# Minibinder Design Against an AbiEi Family Antitoxin Domain

The binder covers a surface of helices and loops, where aromatic and aliphatic patches lie among charged side chains. This surface belongs to the target, a type IV toxin-antitoxin system protein containing an AbiEi family antitoxin domain. All structures and binding effects here are computed predictions, not laboratory measurements.

Target sequence: MLAHFGLSTGPQRAPARIGHPAQVELHDLAKHGVVSTADATALGLGPSDLRRLVKAGTVRRLIRGWYAVCPPGAERPPWEGADSFESARRQHRLLVAALLRSFAGRAVASHHSALVLHDVEVWRSDLGVAQLCRSEDDHSRHRPAAMLHPAVGLPPVLAPSGLRTVPLATAVVQVGLRPPARGVAPLPLESLVAADNALHQGLVTTEELAAAIRAHAGAPGIPGVRSLLAHADGRHESVGESRLAHTMRVLGYRFTPQIPVTFLGRKWRVDFELDDHPVAIEFDGLAKYAGGVANPTPEQLRQALAREKWREDRLRDSGREVVRFIWSEADDARLVRARINEAILRARRRRSA

Starting binder (92 residues): MRRFRFSGSEDEAIEIIARLAQFVQRNGSGSNSYDAASERFDVLRYLLRALRSGSAADVDRAYRRIKRRFSGPASRELADLFRRLREALLSR

Backbone model:
């Protein structure tokens, strides 16, 4: 009878566990990407262990007693995006997750926090501060990282992450009634921007928005939000388009968003066209260049400029004048009027020639 | 979509604009709002529009928006890049 002197036949340890045991264990306990100090204590991790993990970049402190956890093997932490604004959105989602867990079901996300959790665009909202509503009969109070508001008296809904929020149409109205940041006046136009994007994504209906407005009857600022939301339009595809459309409406222009153009077998859309003149109006936003043109190469710039020129030449060949606006120009009523009126004159001269 | 040809001075201006974009990004700060992020992009959009129009006015607007963020050697480098860009556009 031969004796066996081989190695252990037990399961082989995963190589990634060596060097990151606390990260794996914390990740397994995380809910919505976050853990508490109590979760860490349950794993035998003390304050010095958490400081070490923060320094290593495997966790991030969100608020006192709450941490975001980087999944083992991730190419980047969940709090880092492609640019600084996407990073701010990701960090805000984690902050809200930690805060909601710290309230143990007694709060839901609201205002811009609900919008961010539902992937609705926000404009001027300060993503360093979370917005929460109490679940029931609580009084709102200020906190450094969060504002806590009275209950809205409606059942919460679930964001894609599974976090609880006020109904989305409620959040759309709320952001126009509250300051976007500390020390700033309320901005009703924030509600229009959010409404357009929520409608565009099919996340709300016009009836849901109307019901949310009625539910805020008598609230300070509601007449301004009501007036703006009467013009909510899901055809607008970006914050800049919503802002520019508002400026053009205030100036009294008649226009149609998202006009299809077919020319020489090619199809595309223009952001707006005037109803009474062959004038195409375009908003030049961040998304049009190489995935956010913060660091374009010369070749990326050449390709973007060539595509833009080709598109503009084809629009002109179809009989249109083209006007472009950038972010800082979208609210400049005098500039918008001057540039559009100049294009109308150019269109008239082309017909006279 | 067909490519369009660029002149030699347009190619030089594009190279300078790419350097200016990198320079701006190196000296930028984080953004807590979409408004702040989008505002930084406007410098690049002014420069791209200047390239298409040949107008020095958009170069000057871009410079005025950003020059206050820099001092010392960085401010001198920035001014030199804008001067060279302006010269490249005017030679078209």
């Amino acid at each position: 009878m031969l004796a066996h002197f081989g190695l252990s036949t037990g399961p082989q340890r995963a190589p990634a566990r060596i060097g990151h045991p606390a990260q794996v264990e914390l990740h397994d306990l995380a809910k919505h990407g976050v853990v508490s100090t109590a979760d860490a204590t349950a794993l035998g991790l003390g304050p010095s262990d958490l400081r070490r993990l923060v320094k290593a970049g495997t966790v991030r402190r969100l608020i006192r007693g709450w941490y975001a956890v980087c999944p083992p093997g991730a190419e980047r932490p969940p709090w880092e995006g492609a640019d600084s604004f996407e990073s701010a959105r990701r960090q805000h989602r984690l902050l809200v997750a930690a805060l909601l867990r710290s309230f143990a079901g007694r709060a839901v996300a609201s205002h811009h926090s609900a919008l961010v959790l539902h992937d609705v665009e926000v404009w001027r909202s300060d993503l360093g501060v979370a917005q929460l509503c109490r679940s029931e009969d609580d009084h709102s109070r200020h906190r450094p990282a969060a504002m806590l508001h009275p209950a809205v008296g409606l059942p919460p809904v679930l964001a894609p992450s599974g976090l609880r929020t006020v109904p989305l149409a409620t959040a759309v109205v709320q952001v126009g009634l509250r300051p976007p940041a500390r020390g700033v006046a309320p901005l009703p136009l924030e509600s229009l921007v959010a409404a357009d994007n929520a409608l565009h994504q099919g996340l709300v209906t016009t009836e849901e928005l109307a019901a949310a407005i009625r539910a805020h009857a008598g609230a300070p600022g509601i007449p301004g939000v009501r007036s703006l939301l009467a013009h909510a339009d899901g055809r607008h595809e970006s914050v800049g388009e919503s802002r520019l459309a508002h400026t053009m409406r205030v100036l009294g222009y008649r226009f149609t968003p998202q006009i299809p153009v077919t020319f020489l077998g090619r199809k595309w859309r223009v952001d707006f066209e005037l109803d009474d003149h062959p004038v195409a109006i375009e908003f030049d936003g961040l998304a049009k260049y190489a995935g956010g043109v913060a660091n374009p190469t010369p070749e990326q710039l050449r390709q973007a400029l060539a595509r833009e020129k080709w598109r503009e030449d084809r629009l002109r060949d179809s009989g249109r004048e083209v006007v472009r606006f950038i972010w800082s120009e979208a609210d400049d009523a005098r500039l918008v009027r001057a540039r559009i009126n100049e294009a109308i004159l150019r269109a008239r001269r082309r017909r006279s020639a | 979509m067909r490519r369009f040809r660029f002149s030699g001075s347009e190619d030089e201006a594009i190279e300078i604009i790419a350097r200016l974009a990198q320079f701006v990004q190196r000296n930028g700060s984080g953004s807590n709002s979409y408004d702040a992020a989008s505002e930084r992009f406007d410098v690049l959009r002014y420069l791209l529009r200047a390239l298409r129009s040949g107008s020095a006015a958009d170069v000057d607007r871009a410079y005025r928006r950003i020059k206050r963020r820099f001092s010392g050697p960085a401010s001198r480098e920035l001014a030199d890049l804008f001067r060279r860009l302006r010269e490249a556009l005017l030679s078209r």

Each variant mutates the parent, meaning the best binder so far, and is compared with it.

## Variant 1

Q: What is the expected effect of Arg2Leu, Phe6Glu, Asp42Ser and Arg65His?

A: They are expected to diminish binding greatly, so the parent stays. Loop residue Phe6 rests on target Arg302 and Leu305, while glutamate finds no steady partner. In helix 2, Asp42 hydrogen-bonds to the backbone of target Trp327 and Ser328, and the shorter serine only grazes them. Either loss could matter, whereas positions 2 and 65 have little contact to lose.

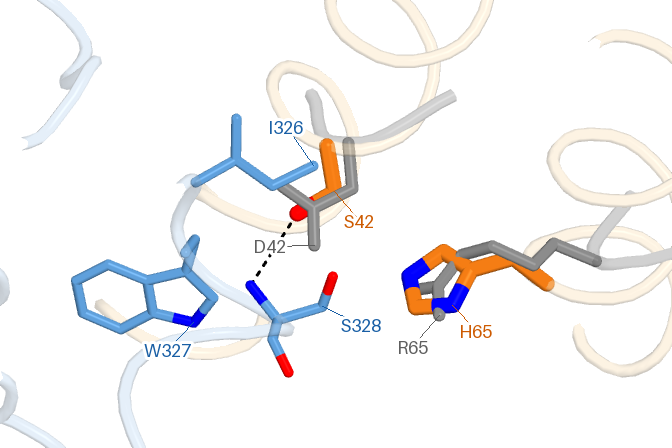
Asp42Ser and Arg65His near target Ile326, Trp327 and Ser328, with old side chains gray, new ones orange and target residues blue. In every panel, a dashed line is a polar contact in that particular model; the description keeps to bonds found in a majority of the models.

## Variant 2

Q: Would Ala37Lys hurt the binder's grip?

A: No, it is predicted to improve it, and this variant becomes the parent. Ala37 in helix 2 touches only target Phe85. Lysine keeps that contact and forms salt bridges with target Asp83 and Glu86. Its long, positively tipped chain probably suits an aromatic patch edged with acids. The gain comes even though binder Asn32 and Tyr34 lose backbone hydrogen bonds to the target.

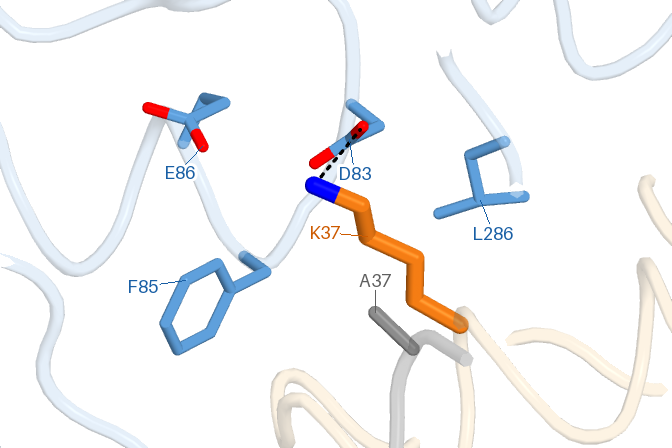
Ala37Lys with target Asp83, Phe85, Glu86 and Leu286.

## Variant 3

Q: How do Gln25Asn, Phe41His, Leu48Met and Leu51Phe rate as a modification?

A: Most likely beneficial to predicted binding, and all four pass into the new parent. In helix 2, Met48 adds target Ala304 to its contacts with Leu301 and Leu305, and Phe51 settles against target Leu305, which leucine only brushed. His41 keeps target Leu286 but gives up Gly285 and Tyr289, while Asn25 still meets target Asn295. Fuller hydrophobic packing may explain the gain, though no mutation is tested alone.

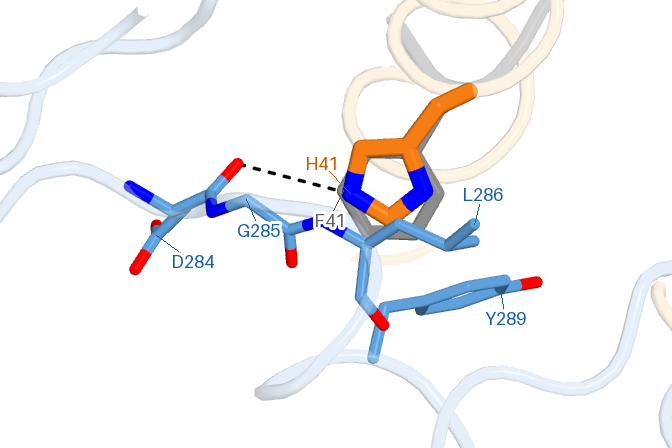
Phe41His with target Asp284, Gly285, Leu286 and Tyr289.

## Variant 4

Q: Might the Phe4Tyr variant bind more poorly?

A: No, predicted binding is similar, and Phe4 stays. This loop residue lies against target Ala306, Lys309 and Trp310. Tyrosine keeps the first two, suggesting that either ring serves and the hydroxyl adds little.

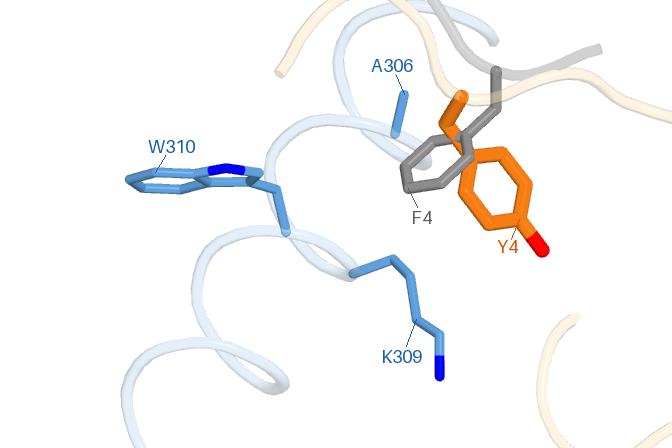
Phe4Tyr with target Ala306, Lys309 and Trp310.

## Variant 5

Q: Would Arg52Lys leave the binder binding any differently?

A: Essentially no differently in the prediction, so Arg52 remains. From helix 2, both side chains form salt bridges with target Glu308 and Glu312, and both sit near the like charge of target Arg324. Positive charge seems to matter more than its exact shape.

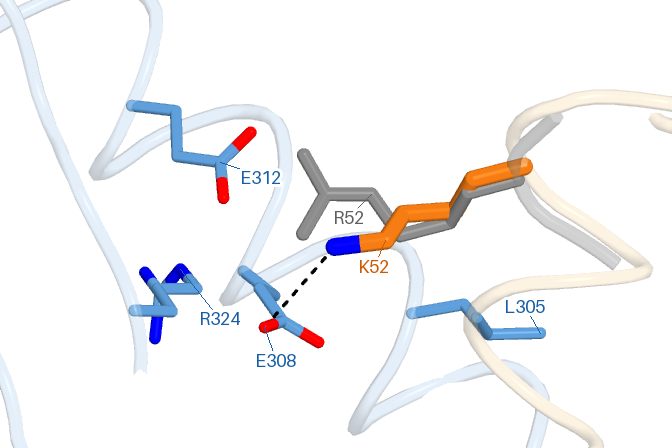
Arg52Lys with target Leu305, Glu308, Glu312 and Arg324.

## Variant 6

Q: What should Arg3Leu, Ala18Leu, Arg49Tyr and Phe51Trp do to binding?

A: A large drop is expected, and the parent is kept. Leu3 and Tyr49 forfeit salt bridges to target Glu299 and Glu329, respectively, although Tyr49 hydrogen-bonds to target Asp284. Trp51 loses target Leu305, perhaps through excess bulk. Leu18 in helix 1 extends its packing from target Pro298 to Pro296 and Leu301, without rescuing the combination.

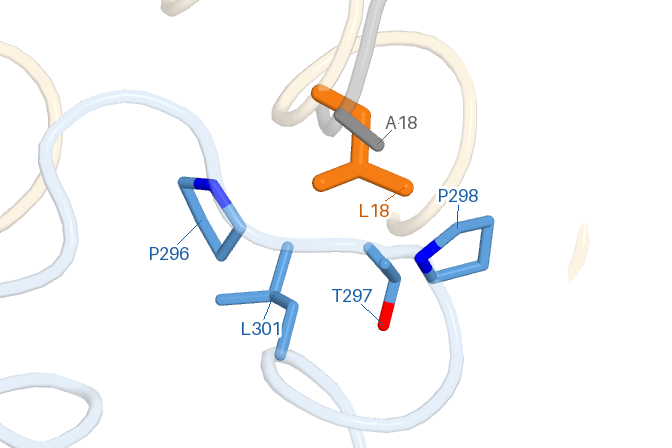
Ala18Leu with target Pro296, Thr297, Pro298 and Leu301.

## Variant 7

Q: Would Ser31Thr, Asn32Ser, Leu44Phe and Tyr46Val hurt the grip?

A: Yes, they are predicted to weaken it, and none is retained. Ser32 only skims target Ser84 and Ala88, where asparagine packs, and Val46 hardly reaches target Ile326, which tyrosine covers. These shorter side chains may cost more than Phe44 gains against target Ala294 and Pro296. Position 31 stays marginal.

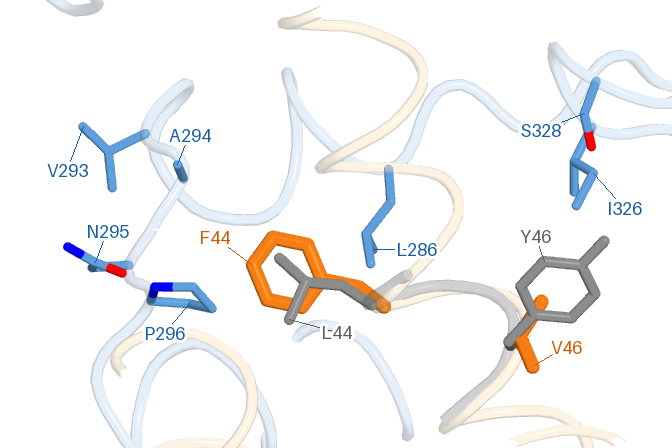
Leu44Phe and Tyr46Val with target Leu286, Ala294, Pro296 and Ile326.

## Variant 8

Q: How do Asp11Tyr, Ile14Pro, Asn25Trp and Phe51Leu rate?

A: Very harmful, by prediction, so the parent stands. Tyr11 drops the salt bridge to target Arg302, Pro14 loses target Pro298, and Leu51 slips off target Leu305. Proline lacks a backbone NH and may also distort helix 1. Trp25 adds a hydrogen bond to the backbone of target Ala294, evidently too little to compensate.

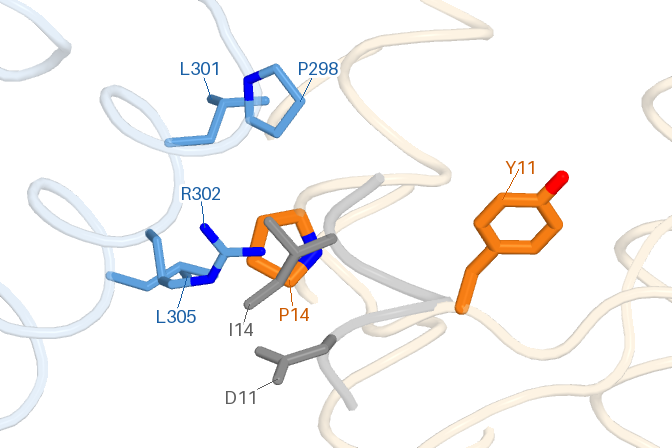
Ile14Pro and Asp11Tyr with target Pro298, Leu301, Arg302 and Leu305.

## Variant 9

Q: Might Ile14Ala, Asp42Ser, Arg45Ile and Tyr46Thr give poorer binding?

A: Yes, poorer binding is expected, and the parent is unchanged. Ala14 gives up most of isoleucine's packing on the target helix around Leu301, and Thr46 only grazes target Ile326. Ser42 again lacks aspartate's hydrogen bonds. Ile45 gains packing on target Gly285 and Tyr289 but cannot form arginine's salt bridge to Glu308. The cost may be shared among these losses.

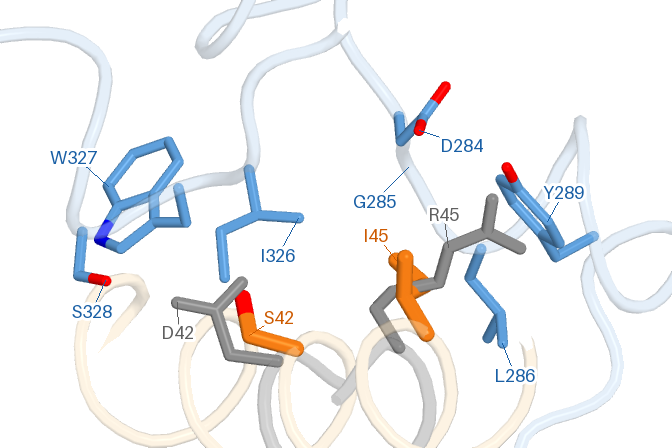
Arg45Ile and Asp42Ser with target Asp284, Tyr289, Ile326, Trp327 and Ser328.

## Variant 10

Q: Would Phe6Tyr, Ser33Val, Tyr34Asn and Lys37Met change how the binder binds?

A: Yes, it is predicted to bind much more weakly, and the mutations are discarded. Tyr34 in helix 2 nestles among target Phe85, Trp123, Val239 and Trp327, whereas asparagine reaches only Phe85. Met37 preserves packing but has no charge for target Asp83. These losses plausibly outweigh Tyr6's new hydrogen bonds to the target backbone and Val33's packing on target Ser84 and Ala88.

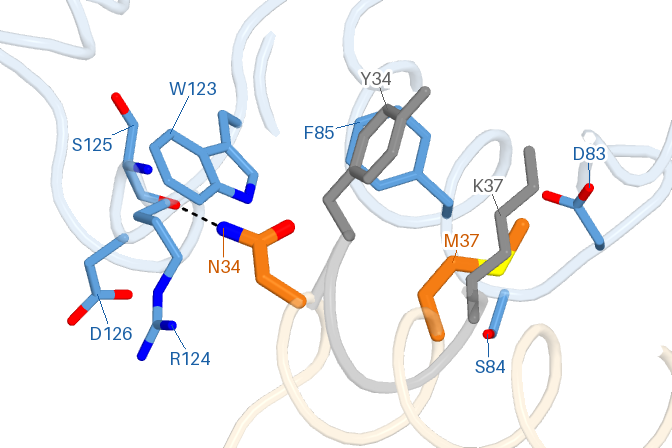
Tyr34Asn and Lys37Met with target Asp83, Phe85 and Trp123.

## Variant 11

Q: What is the expected effect of Arg3Asn, Glu15Leu, Asp35Phe and Arg45Lys?

A: Binding is expected to fall sharply, and the parent stays. The variant cannot be placed reliably on the target, so its contacts offer no explanation. In the parent, Asp35 in helix 2 hydrogen-bonds to target Trp123 and Trp327 and pairs with Arg124. Phenylalanine can do neither, making it a suspect.

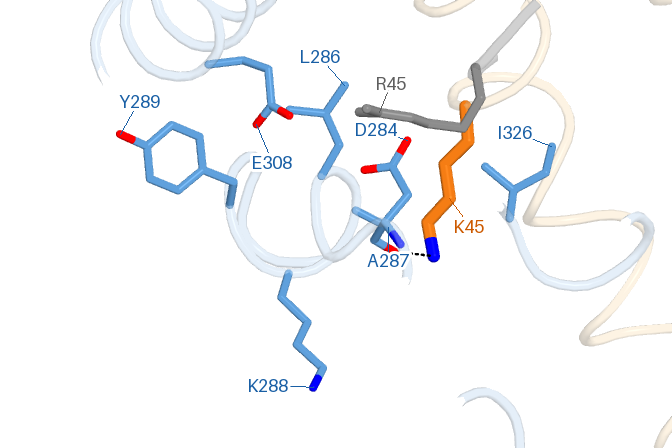
Arg45Lys with target Asp284, Tyr289, Glu308 and Ile326.

## Variant 12

Q: Would Asn25Ser, Asp35Met, Arg45Leu and Phe51Val hurt the grip?

A: Yes, severely, according to the prediction, so none carries forward. Met35 has no stable contact in place of aspartate's polar network, and Leu45 loses the salt bridge to target Glu308. Ser25 only brushes target Asn295, while Val51 still meets target Leu305. The missing charges are a likely cause, though neither is isolated.

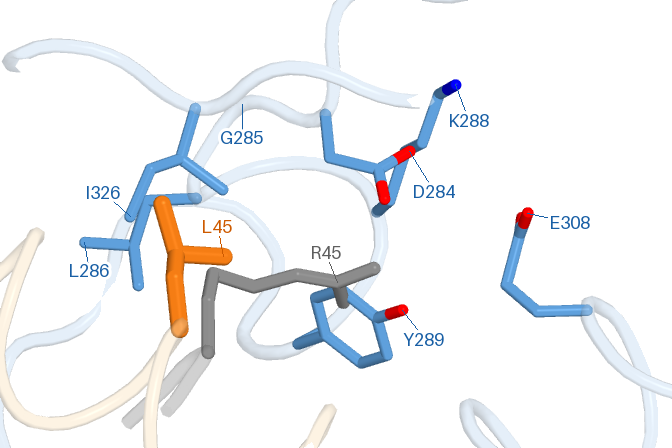
Arg45Leu with target Gly285, Tyr289, Glu308 and Ile326.

## Variant 13

Q: How does Asp11Leu rate?

A: Most likely neutral for predicted binding, and Asp11 is kept. Leucine in helix 1 loses the salt bridge to target Arg302 and scarcely touches that residue. Binder Arg3's bridge to target Glu299 also disappears. Both appear dispensable, although new contacts from binder Phe6 and Tyr46 may compensate.

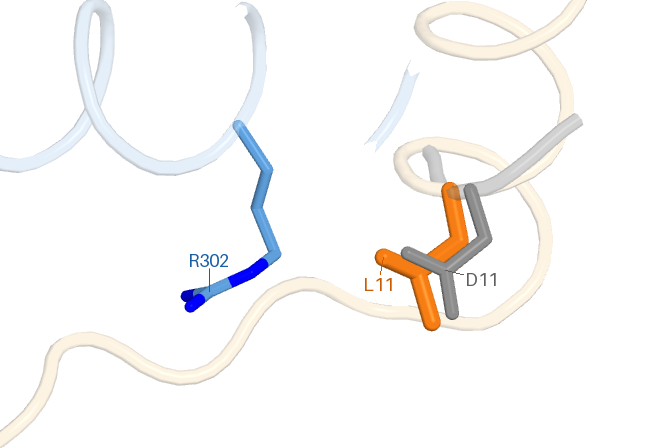
Asp11Leu with target Arg302.

## Variant 14

Q: Might Met1Ile, Ser38Thr, Glu39Ala and Phe51Tyr give poorer binding?

A: Yes, far poorer binding is expected, and the parent remains. Ile1 loses target Trp310, and Ala39 loses a faint contact with target Trp327. Thr38 and Tyr51 keep their packing on target Trp327 and Leu305, respectively. Nearby, binder Tyr34 loses target Val239 and binder Asp35 loses its hydrogen bond to target Trp123. Branched threonine may disturb these neighbours, but the contacts do not clearly explain so large a drop.

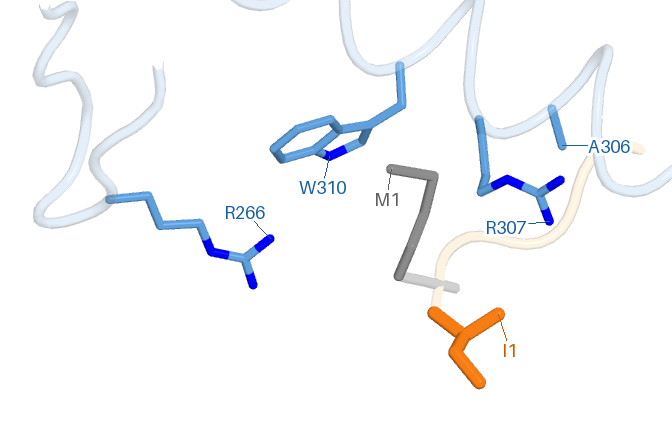
Met1Ile with target Arg266, Ala306, Arg307 and Trp310.

## What this target wants

The best design is variant 3, which carries Gln25Asn, Ala37Lys, Phe41His, Leu48Met and Leu51Phe. It is predicted to bind better than the start, with a confidently modelled interface.

Final binder: MRRFRFSGSEDEAIEIIARLAQFVNRNGSGSNSYDAKSERHDVLRYLMRAFRSGSAADVDRAYRRIKRRFSGPASRELADLFRRLREALLSR

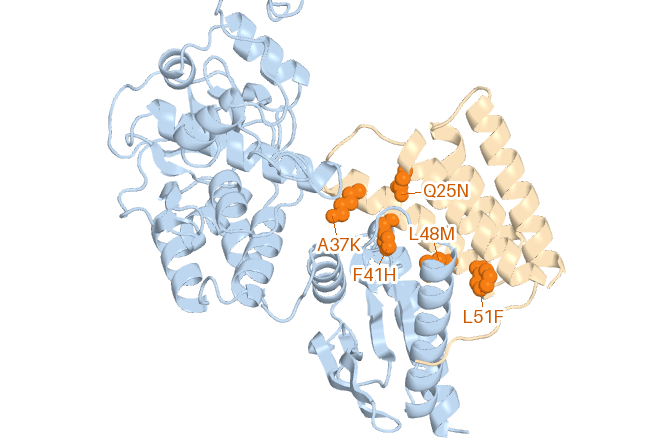
The whole final complex, with the target pale blue, the binder pale orange and side chains that differ from the start as orange spheres.

The predictions favor an interface built on binder helix 2. They favor a large aromatic at 34 among target Phe85, Trp123 and Trp327, and aspartates at 35 and 42 for hydrogen bonds around target Trp123, Trp327 and Ser328. Lysine at 37, facing target Asp83, is the only gain traced to a single mutation. Positive side chains at 45 and 52 suit target Glu308 and Glu312.

Hydrophobic packing supplies much of the rest: binder Ile14, Met48 and Phe51 around target Leu301 and Leu305, and binder Tyr46 on target Ile326. There is latitude for tyrosine at 4, leucine at 11 and lysine at 52.

The predictions argue against shrinking binder positions 14, 34, 42 or 46, making 35 or 45 hydrophobic, replacing Phe51, or putting proline in helix 1. These cautions come from combined mutations, so each remains an inference.